Mutating a minibinder against ribosomal protein bL21c

The target is large ribosomal subunit protein bL21c from Cyanophora paradoxa: MTTYAIIDIAGKQLWVEPKRYYSVNKINVEIGKKIALQRILLLSKIGEKIKIGQPFLNGISINAIILRHFLAPKVIVYKMQPKKKTRRKRGHRQHLTSFLINDF

The starting design is a minibinder of 75 residues: DPPISEEDFERLMSMAIHGVIFWDKSPGQFSPELRRSLIRKARRVVRQAKYRSPSLMKKYAADLEKLKEFLKRMQ

Predicted starting complex, target first:
């Protein structure tokens, strides 16, 4: 399959393909709700010329369904500080949302 | 990196080549994450080329050279 796009969502740009799911920083939308993704940078569809936005394609949207909200696995961040007596650990877990890209 | 199917290779090639075209037109639109993703895709295509038939490599010879040139520029 050669259908795919680059979208801008939740402050990030990512490659997406139909019928696949992805995770980004939390989007405040209820699980099971549909969203229309209009910030599309590049679109490639089978049998069509590639479209590249300047910066976004006009008149095109990709539908997605919010699947869940969750916490990313814990990341431990060690500081490297000259002249510190002790190393500090900080636990951090990013709030994420997964979504399913519908057929496009 | 194990060999991927011919279908998956052609798809990866398409994504990588179109990504390079997009980079050449609008490099300022690339976040650091998107830039790294494009570089990874291009590198993977180059690695996967060694598993492809001579006829398929003839079909994509120009595209493969474009990817190699892109990777050289991105060093």

The site lies on the target's strands and neighbouring loops. It offers the aromatic rings of Y4 and W15, a hydrophobic patch made of I6, L41, L42, I50 and I52, and the polar side chains of Q13, E17 and R20. The binder covers it with helix 1, helix 2 and the loop between them. All structures and binding effects here are computed rather than measured. Each design is made from the running best, which at first is the starting sequence.

The first design is G19A+Q29E. Binder G19, in helix 1, only grazes target W15, and Q29, in the loop, lightly brushes target Q13, L41 and P55. Carrying both mutations, the binder is predicted to bind less well than the running best. It has no reliable placement on the target, so there are no new contacts to read, and the loss cannot be assigned to either the added methyl group or the added charge.

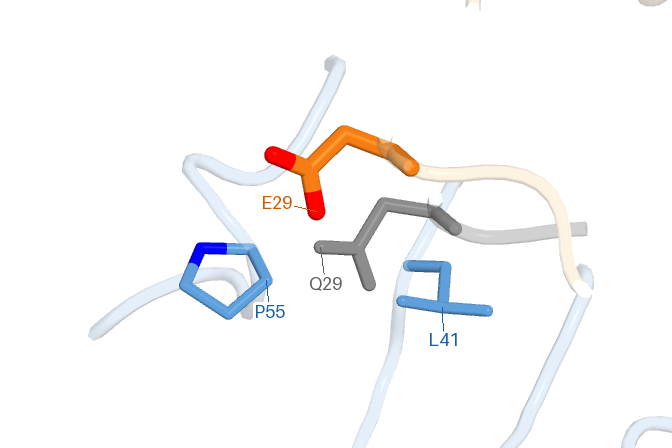
Binder Q29E beside target L41 and P55, with the old side chain in gray, the new one in orange and target residues in blue. Dashes in these pictures mark polar contacts in a single prediction; only those that persist from model to model count as bonds in the text.

L64A shortens a leucine in the binder's helix 3 that makes no consistent contact with the target. Predicted binding strength for this variant seems about level with the running best. The alanine makes no such contact either, which probably explains the tolerance, although binder M15 loses its backbone hydrogen bond to target Y4 and binder L34 comes off target W15. The mutation is not kept.

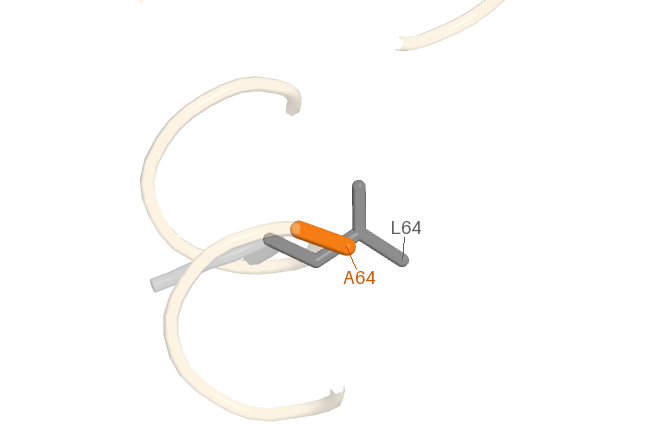
Binder L64A, with no target residue near enough to be drawn.

M15R+I21P changes two positions in helix 1. Binder M15 lies against target Y4 and W15 and has a backbone hydrogen bond to Y4, while I21 just reaches target I52. Computed affinity following these mutations turns out lower, and the binding mode becomes uncertain. Arginine puts a charge into a hydrophobic contact and proline tends to break a helix, so either could be responsible.

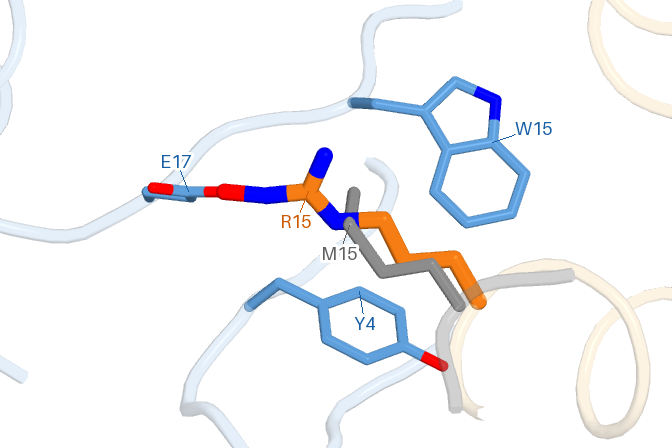
Binder M15R with target Y4, W15 and E17.

R11Y+K25S also falls in helix 1. Binder R11 forms a salt bridge with target E17 while sitting near the like charge of target R20, and K25 has only a glancing contact with target I52. With this pair, modelled binding is impaired relative to the running best, and no dependable complex emerges. Losing the salt bridge may cost more than relieving the repulsion gains, but the serine could also contribute.

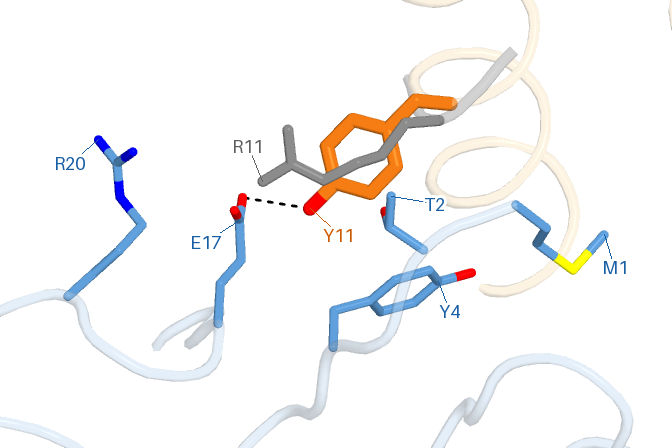
Binder R11Y among target M1, T2, Y4, E17 and R20.

Next is F22W+Q29M. Binder F22, in helix 1, nestles among target I6, L41, L42 and I52, whereas loop residue Q29 is only marginally engaged. Binding for this variant is expected to be weaker than for the running best. Its position on the target is unresolved. An indole may be too large for the space the phenyl ring fills, though the methionine's effect cannot be separated out.

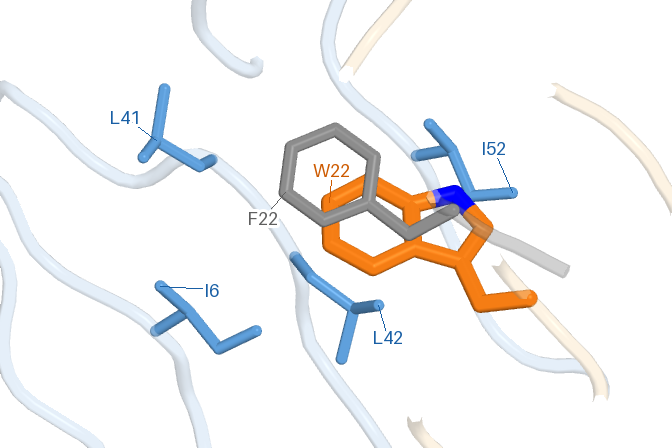
Binder F22W with target I6, L41, L42 and I52.

E33I replaces a glutamate in the binder's helix 2 that has no steady partner on the target. Predicted affinity following E33I turns out lower. The variant does not settle into a trustworthy arrangement, and the contacts do not explain the loss.

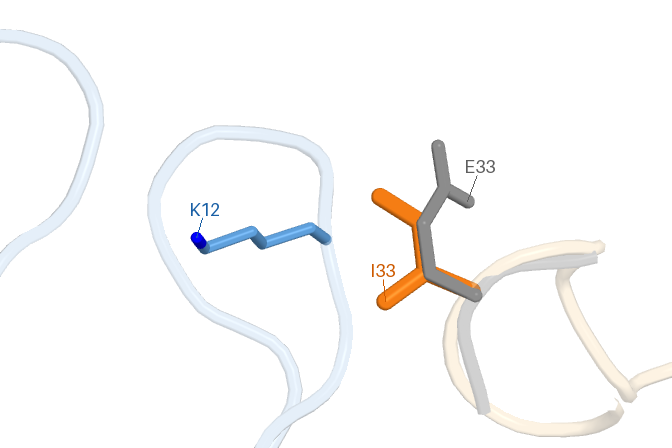
Binder E33I near target K12.

M15W alters the helix 1 methionine that rests on target Y4 and W15. Carrying tryptophan here, the binder is impaired in computed binding and cannot be placed with confidence. A flexible methionine can mould itself to two aromatic rings, and a rigid, bulky indole probably cannot. The earlier design with arginine here is also consistent with a preference for a slim, nonpolar side chain.

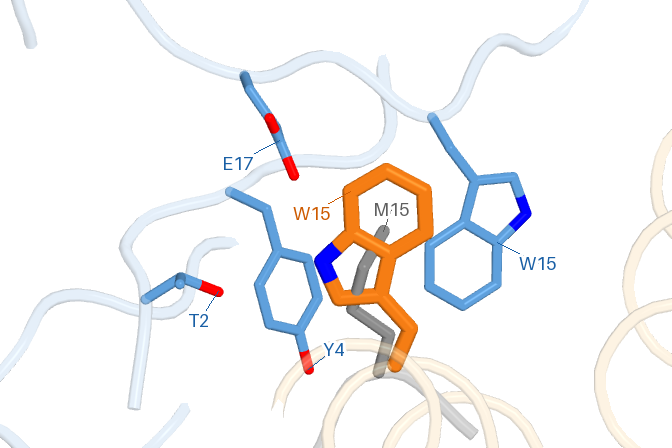
Binder M15W with target T2, Y4, W15 and E17.

S14D+L34A involves both interface helices. Binder S14 sits against target Y4 and hydrogen bonds to it, and L34, in helix 2, contacts target I6, Q13 and W15. Modelled binding strength seems lower than for the running best, with no well-defined complex. Aspartate could be costly to bury beside the tyrosine, and alanine could leave a gap where the leucine was. The starting sequence remains the running best.

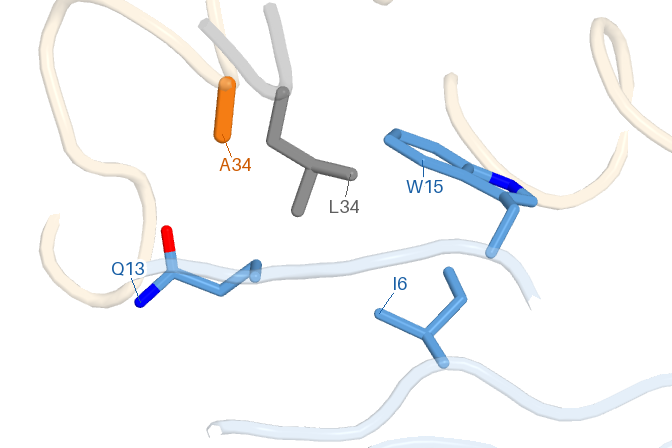
Binder L34A facing target I6, Q13 and W15.

H18N+W23Y returns to helix 1. Binder H18 hydrogen bonds to target Y4 and leans on target I50, while W23 has no lasting target contact. Predicted affinity following these mutations turns out higher, and this becomes the running best. N18 keeps the histidine's interactions, Y23 stays off the target, and binder M15 loses its backbone hydrogen bond to target Y4. These contacts do not account for the gain, and this design alone cannot say which mutation supplies it.

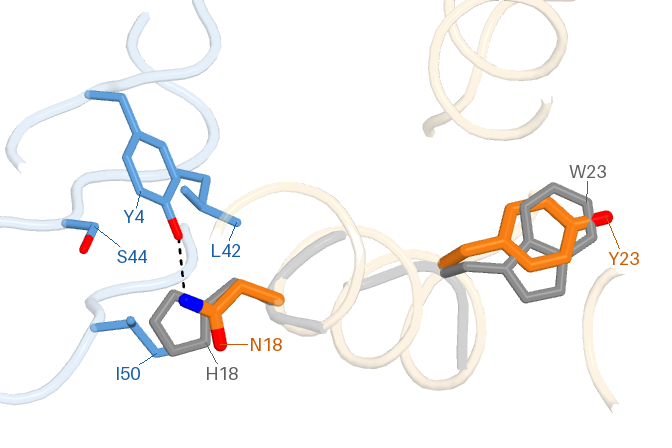
Binder H18N+W23Y with target Y4, L42, S44 and I50.

E33W+K41V is made on that new background, where binder E33 now forms a salt bridge with target K12. Binder K41, further along helix 2, lies against target W15. Carrying these mutations, the binder is predicted to be greatly impaired relative to the running best, and its placement is unreliable. The pair removes both the salt bridge and a long side chain suited to lying across an aromatic ring, and either loss, or the bulk of the new tryptophan, could matter.

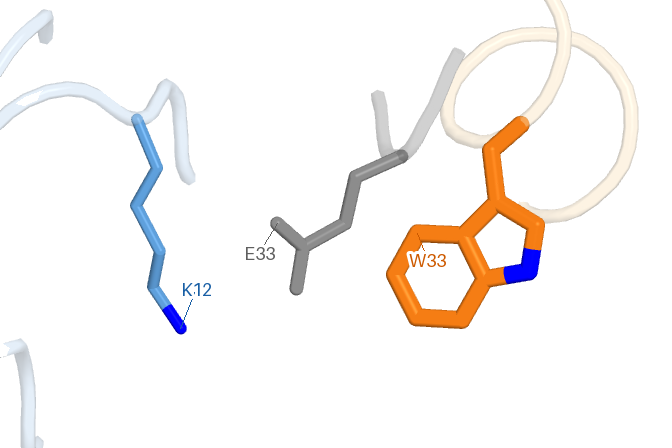
Binder E33W near target K12, with the variant laid onto the earlier design's pose.

F22Y adds a hydroxyl to the binder ring that sits among target I6, L41, L42 and I52. Computed binding strength seems roughly level with the running best. Y22 keeps L41, L42 and I52 but no longer touches I6. The patch apparently accepts a ring of similar size without rewarding the hydroxyl, and phenylalanine stays.

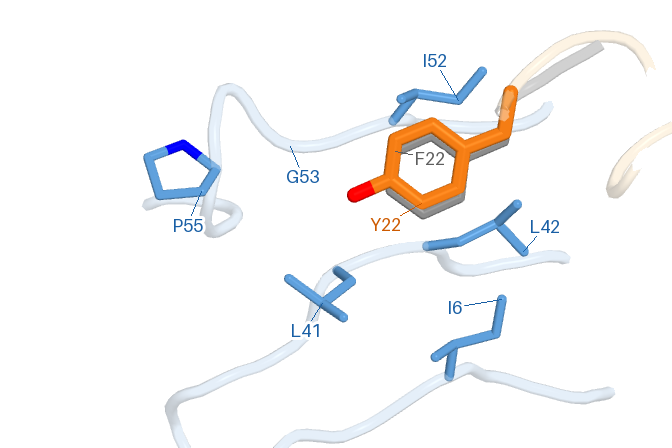
Binder F22Y with target I6, L41, L42, I52, G53 and P55.

Q29E, now by itself, changes the binder's loop glutamine, which in the running best rests on target P55. Expected affinity following Q29E turns out essentially unchanged. E29 keeps that contact and adds a backbone hydrogen bond to target Q13. The two side chains are nearly the same shape, which may matter more here than charge. The mutation is not carried forward.

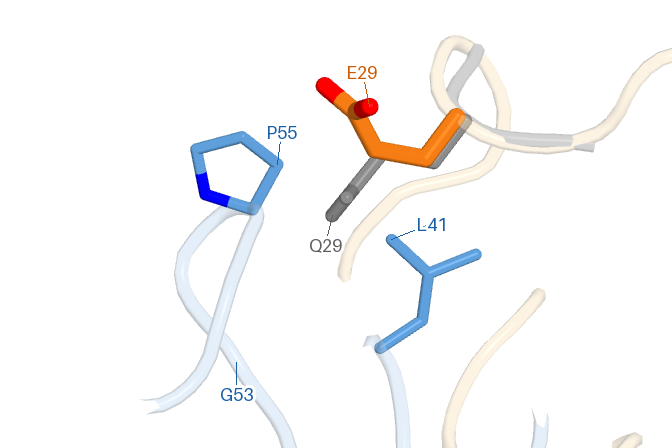
Binder Q29E beside target L41, G53 and P55.

L34R replaces the helix 2 leucine that currently contacts target I6 and Q13. With arginine there, modelled binding is severely impaired, and no credible binding mode is found. The likely cause is a charge forced against a largely hydrophobic surface. Together with the earlier design containing L34A, this suggests that the position needs both bulk and nonpolar character.

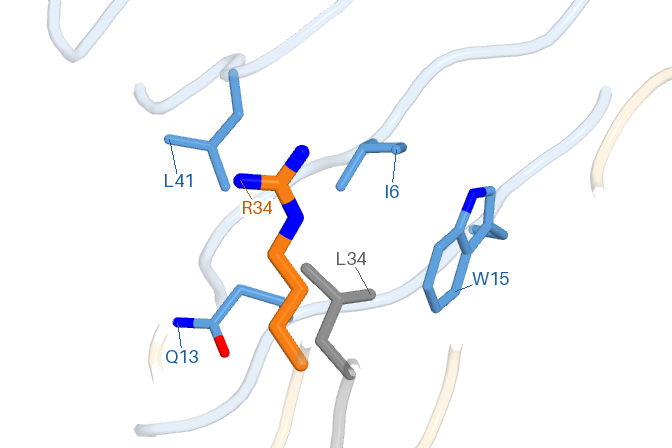
Binder L34R with target I6, Q13, W15 and L41.

N18H restores the original histidine while leaving Y23 in place. The binder's asparagine hydrogen bonds to target Y4 and touches target I50. Predicted binding strength for this variant seems lower than for the running best. Histidine makes the same contacts, but binder S14 no longer sits snugly against target Y4. This isolates a benefit of N18, perhaps because the smaller side chain lets helix 1 seat better against the tyrosine. N18 stays, and the contribution of W23Y remains unknown.

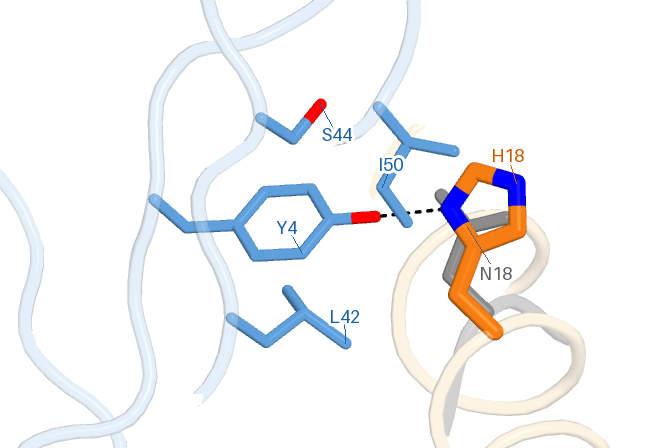
Binder N18H with target Y4, L42, S44 and I50.

E33I is now made on the H18N+W23Y background, where it removes the binder's salt bridge to target K12. Computed affinity turns out much higher, making this the running best. The binder shifts on the target, and I33 settles against target Q13 and L41. Binder R11 gains contact with target R20, N18 with target Y4, and F22 with target I50, while R11 leaves target T2 and S14 gives up its hydrogen bonding to Y4.

The isoleucine probably extends the hydrophobic contact of helix 2 and favors the shifted arrangement. Yet the same mutation lowers predicted binding in the starting sequence, so its value depends on H18N, W23Y or both. Nor does every hydrophobic residue necessarily serve, since the design pairing tryptophan here with K41V fares badly.

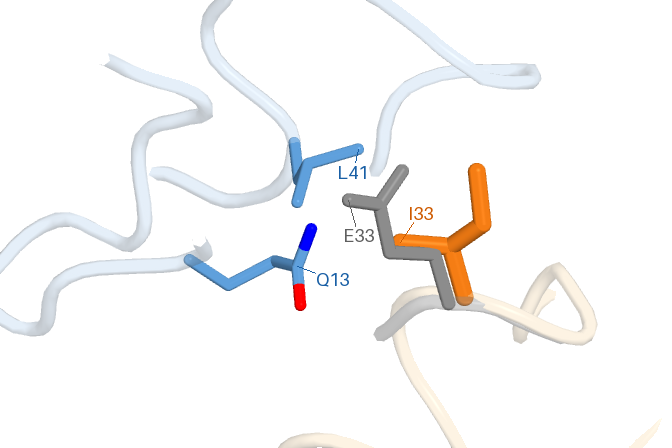
Binder E33I with target Q13 and L41, with the old binder laid onto the new pose.

G19A, on its own, adds a methyl group to the helix 1 glycine, which now only skims target Y4. Carrying G19A, the binder is improved in predicted binding, and the mutation is kept. A19 presses on target W15 and makes a backbone hydrogen bond to target Y4, and binder M15 regains its own backbone bond to Y4. Alanine plausibly fills a small gap and steadies the helix. The earlier G19A+Q29E design loses ground, so the benefit may require the shifted interface, or the glutamate may be harmful in that earlier setting.

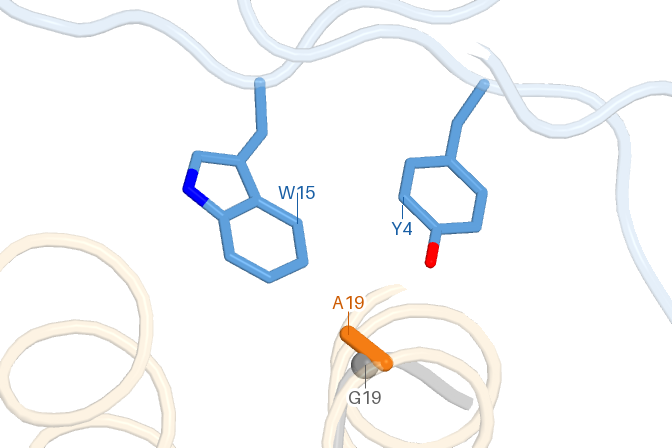
Binder G19A with target Y4 and W15.

That design, H18N+G19A+W23Y+E33I, is the best overall, with a confidently modelled interface and much stronger predicted binding than the start: DPPISEEDFERLMSMAINAVIFYDKSPGQFSPILRRSLIRKARRVVRQAKYRSPSLMKKYAADLEKLKEFLKRMQ

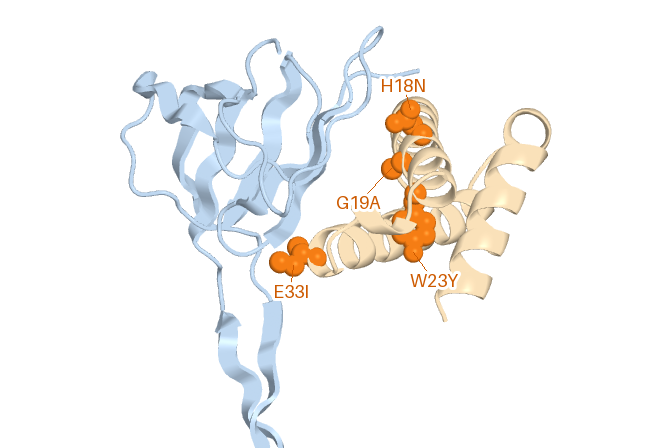
The whole final complex, with the target in pale blue, the binder in pale orange and the side chains that differ from the start as orange spheres.

Against this target, the predictions favor a helix 1 that fits closely around target Y4 and W15 with modest side chains. That means a flexible methionine at binder position 15, an alanine at 19, and an asparagine at 18, which in the final model hydrogen bonds to target Y4 and S44. Binder R11 pairs with target E17. The hydrophobic patch is covered by binder F22 on target I50 and I52, and by loop residue F30 on target L42 and I52. Tyrosine at 22 and glutamate at 29 are each tolerated on the H18N+W23Y background.

On helix 2, the predictions favor aliphatic side chains at 33 and 34, with isoleucine against target Q13 and L41 and leucine against target I6 and L42. Binder S37, L38 and K41 surround target W15, and R40 hydrogen bonds to target Q13, though none of these is tested alone. The clearest things to avoid are arginine at binder position 34, tryptophan at 15 and histidine at 18. Proline in helix 1, aspartate at 14, tryptophan at 22 and the loss of R11 or K41 are suspect only from paired mutations. Background matters too: the predictions favor isoleucine at 33 once N18 and Y23 are present, so a mutation rejected early can deserve another try after the interface changes.